Substitutions in a minibinder against a VOC family protein

The target is a VOC family protein from an Acidimicrobiia bacterium, possibly a single domain of it.

Target sequence: MFEGNVLVPMLPASDIDRAKSFYADKLGMKPIAERDGDLRYEAGGGWFIVYPSGSAGTNQATAATWEIEDIDAAVTEMKSRGVEFQDFEIEGMEMENSILTSPTGARAAWFFDSERNILGLMQQPV

Starting binder sequence: MKIRIKLTSKGLTAENLADILYEFMYFIAEGYERNGKRLSEEDEELYRQARDFQQEVRSEVSQ

Predicted complex (target, then binder):
């Protein structure tokens, strides 16, 4: 039933202007539409929405993850723009340049947007 | 699995980290499935450890 329908992710923001600046300045993203304070962004053949909410900053789980082709380039560029990635140590996995690498070569990195949404980047082994 | 957190300025909680590790292991497993393959023994062990850690963290919060 739902598999033929578009799922639209919704990300809350306590300060929508701050969020718009974050996605533009730090991630290089412009909205493809703006309606009633909501910001719509393109996402791999679909879209997601950042919207005003008093509940922003309360989600303890990852809100969304991009699967990308070149995580090294992405992380390096995002750091140059001032994004702070989350560093941690896990026995059995290496972390370098804020990128966690599995034993078989899959790679991931995590950061907060300006509204405290936890966002991820992931790349399958080449 | 031993988790040691070194946070820069906006720290992950143990609950955040548990979810993140499980999500990453799921992503790894999904990649194997796309290619008609099974997880390596190393990745299966890490997957199981990530799930066990997540359950332990959730059990402590529930108490």

All structures and outcomes here are computed predictions, and none rests on a binding measurement.

Design 1. What happens when the starting binder takes p.Ile3Leu and p.Arg4Phe in its N-terminal loop and p.Arg34Phe in helix 1?

Result: The design is inferior by the score. Two charged side chains become aromatic, but neither version is placed reliably on the target, so contacts cannot explain the decline. The starting binder remains the parent, the best design so far and the basis for the next.

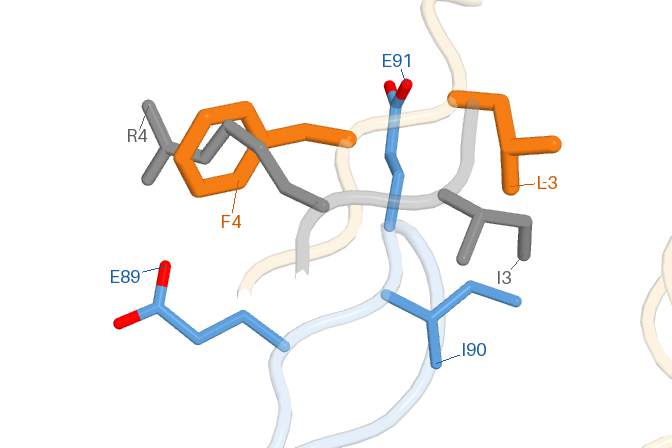
Binder p.Arg4Phe and p.Ile3Leu near target Glu89, Ile90 and Glu91, with old side chains gray, new ones orange and target residues blue. Here and below, any dashes link polar atoms that lie close in one sampled model; the discussion ignores those that don't recur across predictions.

Design 2. How does the parent respond to p.Lys6Arg in its strand, p.Lys10Ser in the following loop and p.Ile28Val in helix 1?

Result: The calculation finds little difference, and the parent stays. Some contacts do emerge: binder Arg6 pairs its backbone with target Glu89, Ser10 hydrogen-bonds to target Gln86, and Val28 grazes target Ser102, Thr104, Ala106 and Gln124. They bring no clear advantage.

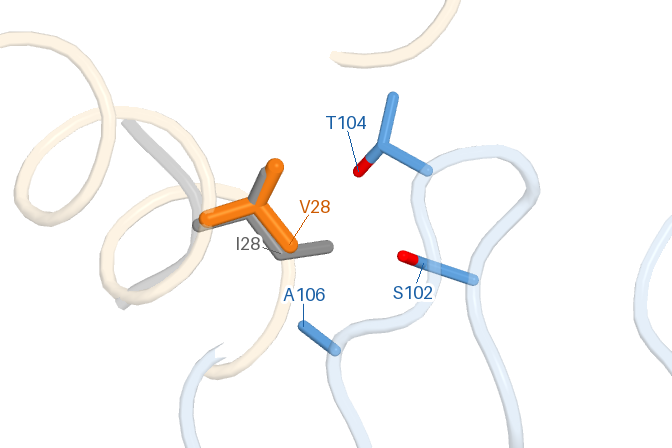
Binder p.Ile28Val with target Ser102, Thr104 and Ala106.

Design 3. What follows from the loop substitutions p.Lys2Ala and p.Leu12Tyr, together with p.Glu23Phe in helix 1?

Result: This combination underperforms in silico and is dropped. It removes charges and adds aromatic rings, yet its position on the target is as uncertain as the parent's, leaving no contact to blame.

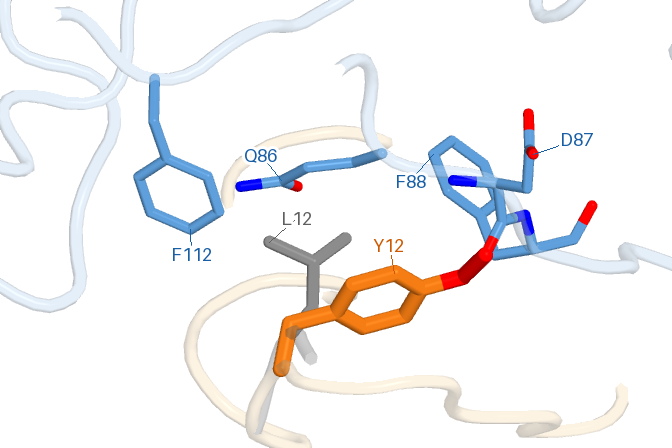
Binder p.Leu12Tyr with target Gln86, Asp87, Phe88 and Phe112.

Design 4. What is the effect of p.Glu15Gln alone, near the start of helix 1?

Result: The substitution is predicted to be harmless but no help, so the parent is kept. Replacing the acid with a similarly sized amide leaves the binding mode unresolved.

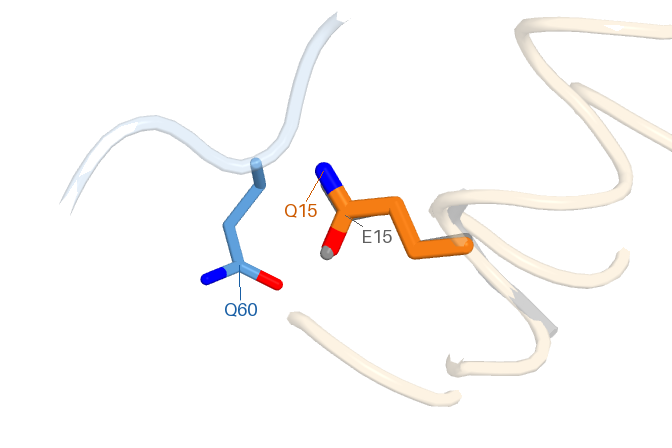
Binder p.Glu15Gln with target Gln60.

Design 5. How does the binder fare with p.Leu12Phe in the loop before helix 1 and p.Ile20Ala within that helix?

Result: It is predicted to bind better and becomes the parent. A defined interface now appears. Binder Phe12 nestles against target Gln86, Phe88, Trp110, Phe112 and Ile118, and its backbone hydrogen-bonds to Gln86. Binder Ala20 rests on target Trp110. A phenyl ring plausibly suits this aromatic patch, while a small alanine may let the helix approach the bulky tryptophan. This design cannot separate the two effects.

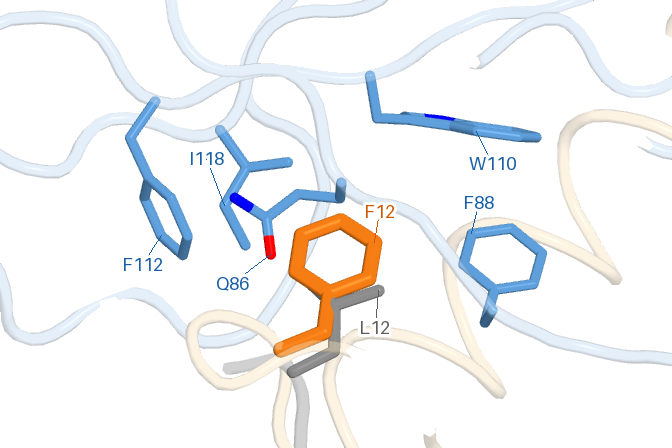
Binder p.Leu12Phe with target Gln86, Phe88, Trp110, Phe112 and Ile118.

Design 6. What do p.Arg4Gln in the N-terminal loop and p.Glu30Tyr in helix 1 do?

Result: The calculation disfavors the pair, and the parent stands. Binder Arg4 only brushed target Glu91, whereas Gln4 packs against it and pairs with its backbone. Binder Met1 also reaches target Pro103. Binder Tyr30 loses the faint contact Glu30 had with target Gln124. These contacts do not account for the decline, though removing a positive charge near an acidic target strand might contribute.

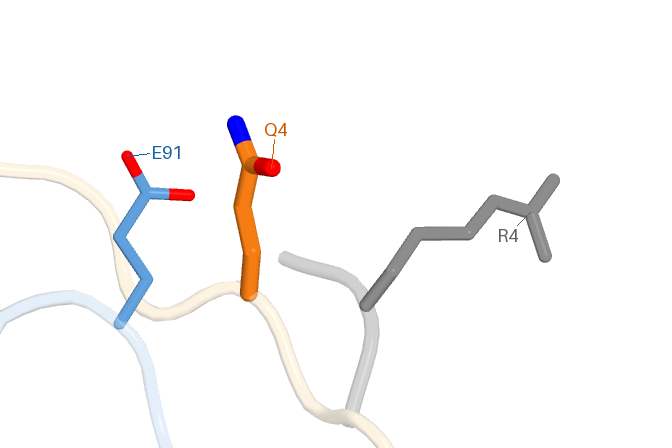
Binder p.Arg4Gln with target Glu91.

Design 7. What comes of p.Thr8Leu in the strand, p.Lys10Gly in the loop and p.Val57Ala in helix 2?

Result: The design is about level with the parent by the score and is not adopted. Binder Thr8 hydrogen-bonded to the backbone of target Asp87 and lay against Glu89. Leu8 pairs backbone to backbone with Asp87 and covers Asp87, Phe88 and Glu89. Unlike Lys10, binder Gly10 engages the target, bonding through its backbone to Glu84 and Gln86. Position 57 stays out of contact.

Binder Ser9, Gly11 and Phe24 gain contacts too, but Phe12 leaves target Phe88, and binder Tyr32 and Asp43 lose their hydrogen bonds to target Thr104. The gains and losses may cancel.

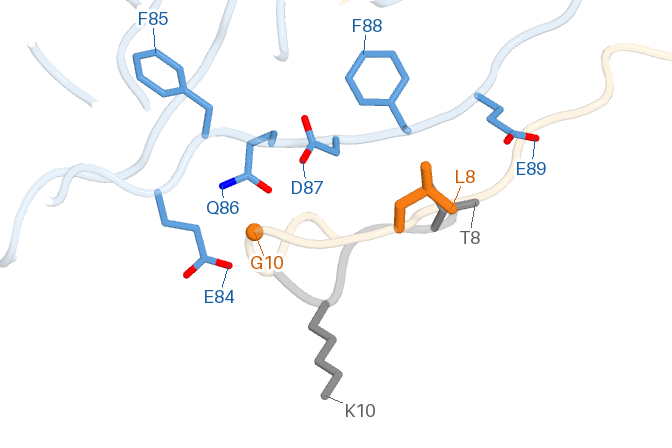
Binder p.Thr8Leu and p.Lys10Gly with the target stretch from Glu84 to Glu89.

Design 8. What is the outcome of p.Phe24His in helix 1 with p.Ser40Leu in the loop between the helices?

Result: The binder is predicted to bind far worse, and both substitutions are discarded. Binder Phe24 lay against target Leu100, Ser102, Ala106, Arg107, Ala108, Trp110 and Met122, while Ser40 only skimmed target Thr104. The variant has no dependable placement. A smaller, polar histidine in that largely hydrophobic site is the likelier cause, although it is not tested alone.

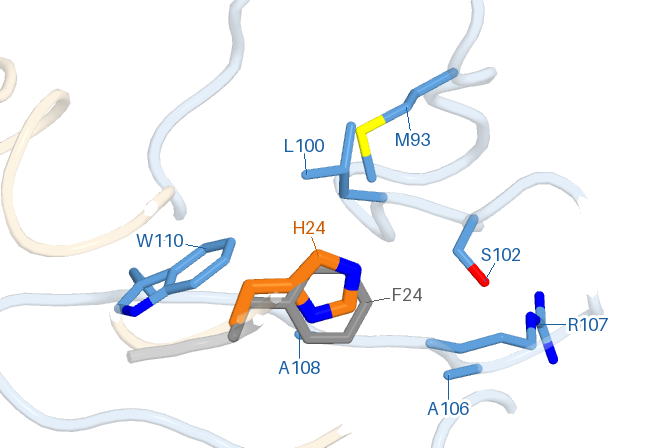
Binder p.Phe24His with target Met93, Leu100, Ser102, Ala106, Arg107, Ala108 and Trp110.

Design 9. How do p.Glu15Asp, p.Leu17Phe and p.Tyr32Phe, all in helix 1, affect the parent?

Result: Together they are predicted to be very harmful, so none is kept. In the parent, binder Glu15 lies against target Gln60, Leu17 against target Phe88, and Tyr32 hydrogen-bonds to target Thr104. The variant's placement becomes uncertain. Asp15 has less reach, Phe17 may crowd its neighbor, and Phe32 lacks the hydroxyl for that bond. Any of these could matter.

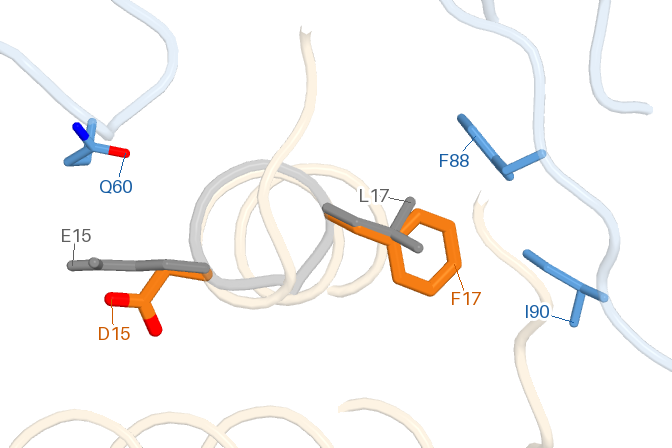
Binder p.Leu17Phe and p.Glu15Asp with target Gln60, Phe88 and Ile90.

Design 10. What if p.Leu17Phe comes with p.Lys6Tyr in the strand and p.Asp43Thr in helix 2?

Result: The parent outperforms this design in silico and is retained. With no reliable complex, the backbone pairing of binder Lys6 with target Glu89 is no longer seen, nor are the contacts of binder Leu17 with target Phe88 and binder Asp43 with target Thr104. Phe17 is shared with design 9, which suggests it is too bulky. Both designs also alter a partner of Thr104, however, so the cause stays open.

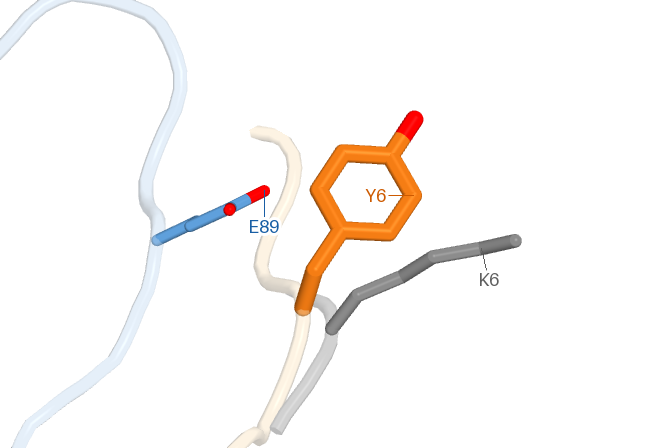
Binder p.Lys6Tyr with target Glu89.

Design 11. What happens with p.Thr8Leu in the strand and p.Ala20Ile, which restores the original helix 1 residue?

Result: Predicted binding is worse, and the parent is unchanged. The model no longer settles on an interface, where previously binder Thr8 met target Asp87 and Glu89, and binder Ala20 met target Trp110. Since design 7 tolerated Leu8, suspicion falls on Ile20. Its branched side chain may hold the helix away from the tryptophan.

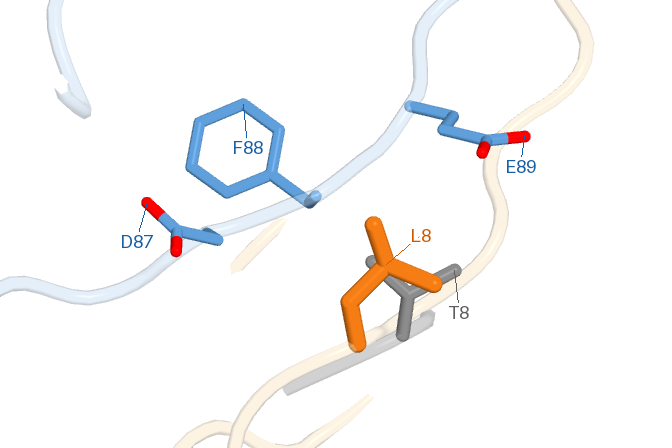
Binder p.Thr8Leu with target Asp87, Phe88 and Glu89.

Design 12. What does p.Asp19Glu in helix 1 do by itself?

Result: The calculation favors it, making this the new parent. Both acids at binder position 19 pack against target Ala61, so the local contact explains little. Glutamate generally suits a helix better than aspartate, which may help. Elsewhere, binder Phe24 reaches target Met93 and binder Met1 reaches target Ile90. Backbone pairing with target Glu89 passes from binder Lys6 to Arg4, suggesting a shifted strand.

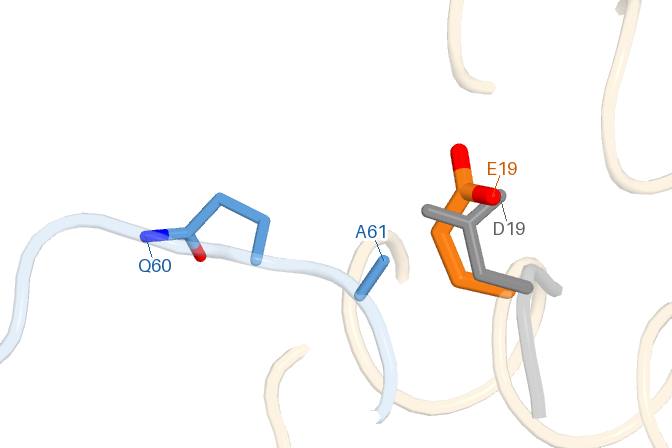
Binder p.Asp19Glu with target Gln60 and Ala61.

Design 13. How does this parent take p.Ile3Leu in the N-terminal loop, p.Thr8Leu in the strand and p.Ile28Val in helix 1?

Result: The design is superior by the score, and all three carry forward. Binder Leu3 packs on target Ile90, which Ile3 merely brushed. Thr8 had only a faint contact with target Gln86, whereas Leu8 pairs with the backbone of target Asp87 and lies across Asp87, Phe88 and Glu89. Binder Val28 touches target Ala106 more lightly than Ile28 did.

Binder Arg4 moves its pairing from target Glu89 to Glu91, and binder Ile5 meets target Ile90. Binder Met1 and Phe12 release target Ile90 and Phe88, respectively. Better alignment of the strands is a plausible explanation. Each substitution appeared earlier in a design that was not kept, so context seems to matter.

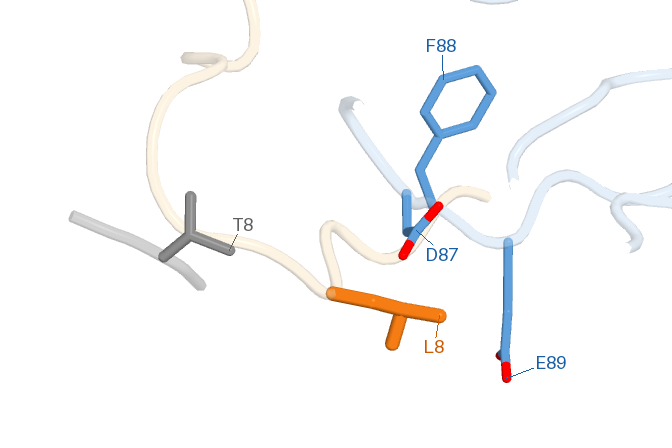
Binder p.Thr8Leu with target Asp87, Phe88 and Glu89, the old binder superimposed on the new pose.

Design 14. What is the effect of p.Lys6Arg in the strand, p.Lys10Gly in the loop and p.Asn35Arg in helix 1?

Result: The set is predicted to be helpful and forms the next parent. Binder Arg6 keeps the lysine's backbone pairing and packing with target Glu89 and adds a salt bridge, for which its guanidinium group is well suited. Gly10 preserves a backbone bond to target Gln86. Binder Arg35 just reaches target Gln124 and Pro125, where Asn35 had no lasting contact.

Binder Gly11 now bonds to target Gln86, while Ser9 leaves Gln86 and rearranges its bonding to Asp87. The salt bridge and a more flexible turn may both contribute.

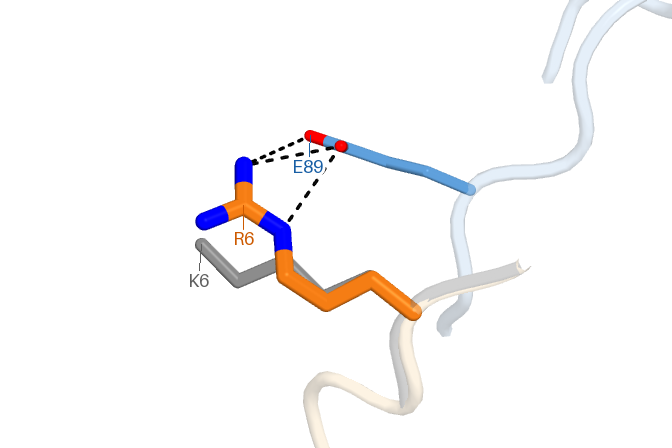
Binder p.Lys6Arg with target Glu89.

Design 15. What follows from p.Ile5Thr in the strand with p.Glu44Ala and p.Leu46Met in helix 2?

Result: This design outperforms the parent in silico and replaces it. Binder Thr5, branched like isoleucine, still packs on target Ile90. Position 44 makes no persistent contact in either form. Binder Leu46 lay on target Pro103, but Met46 lies on target Gly92 and Met93, perhaps helped by its long, flexible side chain.

Binder Phe12 regains target Phe88 and Asp43 packs on target Thr104, while binder Met25 and Tyr32 stop packing on target Met93 and Thr104, respectively. No single substitution can be credited.

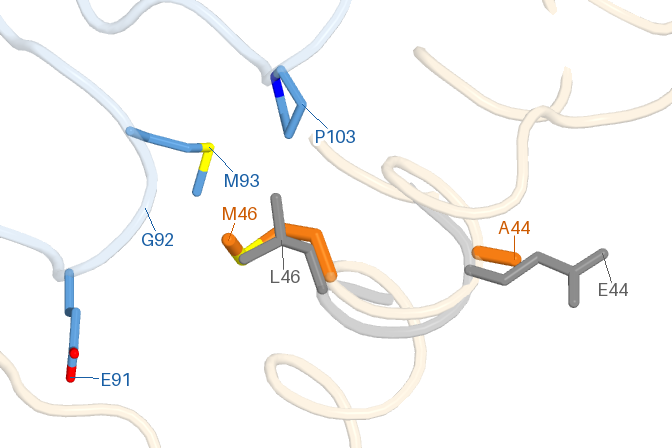
Binder p.Leu46Met and p.Glu44Ala with target Glu91, Gly92, Met93 and Pro103.

Design 16. How does the binder fare with p.Arg4Met in the N-terminal loop and p.Leu7Thr and p.Leu8Asp in the strand?

Result: It is disfavored by the calculation, so the parent holds. Binder Met4 only grazes target Glu89, without the pairing Arg4 had with target Glu91. Thr7 loses a light touch on target Asp87 and Phe88, and Asp8 loses all of the leucine's contacts. Binder Arg6 and Ser9 also lose their backbone pairing, although Met1 finds target Ile90. An aspartate facing the acidic target Asp87 and Glu89 could be repelled, helping to peel the strands apart.

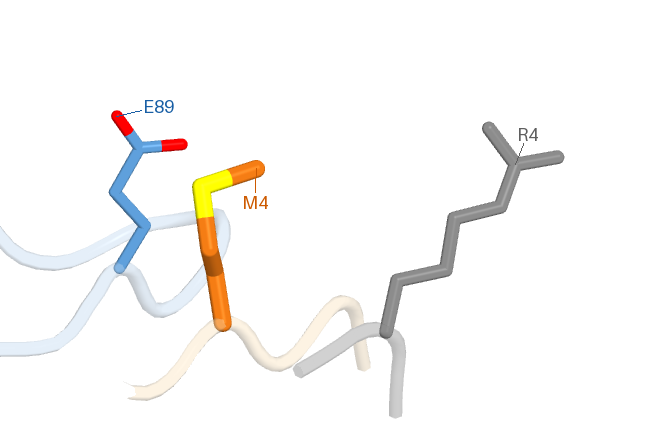
Binder p.Arg4Met with target Glu89, the old binder superimposed on the new pose.

Design 17. What do p.Phe24Ile and p.Phe27Ile in helix 1 and p.Glu42Gln in helix 2 do?

Result: The design is far inferior by the score and is set aside. Binder Ile24 retains only target Ala108 and Trp110 from the phenylalanine's broad site. Binder Phe27 packed on target Glu67, Met122, Gln123 and Gln124 and made a backbone bond to Gln124, but Ile27 keeps only Met122. Binder Gln42 stays on target Pro103, and Tyr32 gains packing on target Thr104, while Arg34 loses its salt bridge to target Glu67. The isoleucines probably cannot fill the space that the rings occupied.

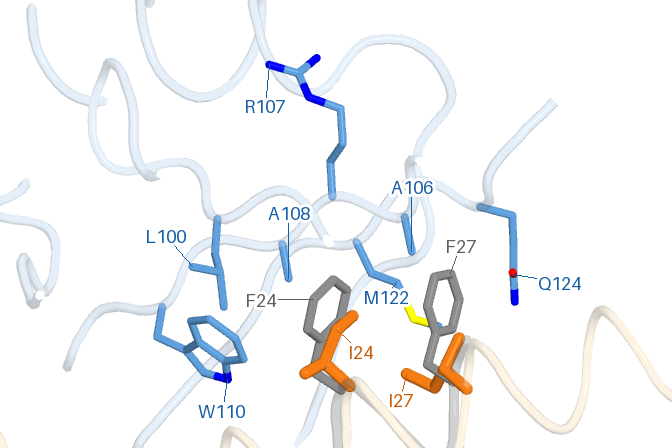
Binder p.Phe24Ile and p.Phe27Ile with target Leu100, Ala106, Arg107, Ala108, Trp110, Met122 and Gln124.

Design 15 is the best overall. It is predicted to bind far better than the starting binder, and its interface is modelled with confidence.

Final binder sequence: MKLRTRLLSGGFTAENLAEALYEFMYFVAEGYERRGKRLSEEDAEMYRQARDFQQEVRSEVSQ

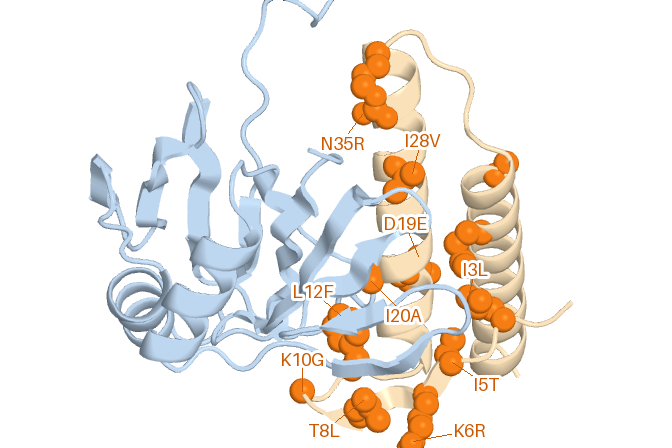
The whole final complex, with the target pale blue, the binder pale orange and side chains that differ from the start as orange spheres.

The predictions favor a binder that lays a strand along the acidic target stretch from Asp87 to Glu91, with backbone pairing from binder Arg4, Arg6, Leu8 and Ser9. Arginine at binder position 6 complements target Glu89, leucine at 8 covers target Phe88, and Leu3 and Thr5 lie on target Ile90. The following turn presents the backbones of Gly10 and Gly11 to target Gln86.

On the hydrophobic face, the calculation favors phenylalanine at binder position 12 beside target Phe88 and Phe112, at 24 over target Ala108 and Trp110, and at 27 beside target Met122. It prefers a small alanine at 20 against target Trp110 and glutamate over aspartate at 19. Binder Leu17 and Leu21 add packing on target Ile90, and Met46 on target Met93. Polar contacts complete the modelled interface: binder Asn16 with target Gln60, Glu23 with target Thr62 and Thr65, Arg34 with target Glu67, Arg35 with target Gln124, and Tyr32 and Asp43 with target Thr104.

The predictions argue against replacing the binder's phenylalanines at 24 and 27 with smaller or polar residues, adding bulk at 17 or 20, placing an acid at 8, or removing the partners of target Thr104. These cautions are inferences, since each comes from designs with several substitutions at once.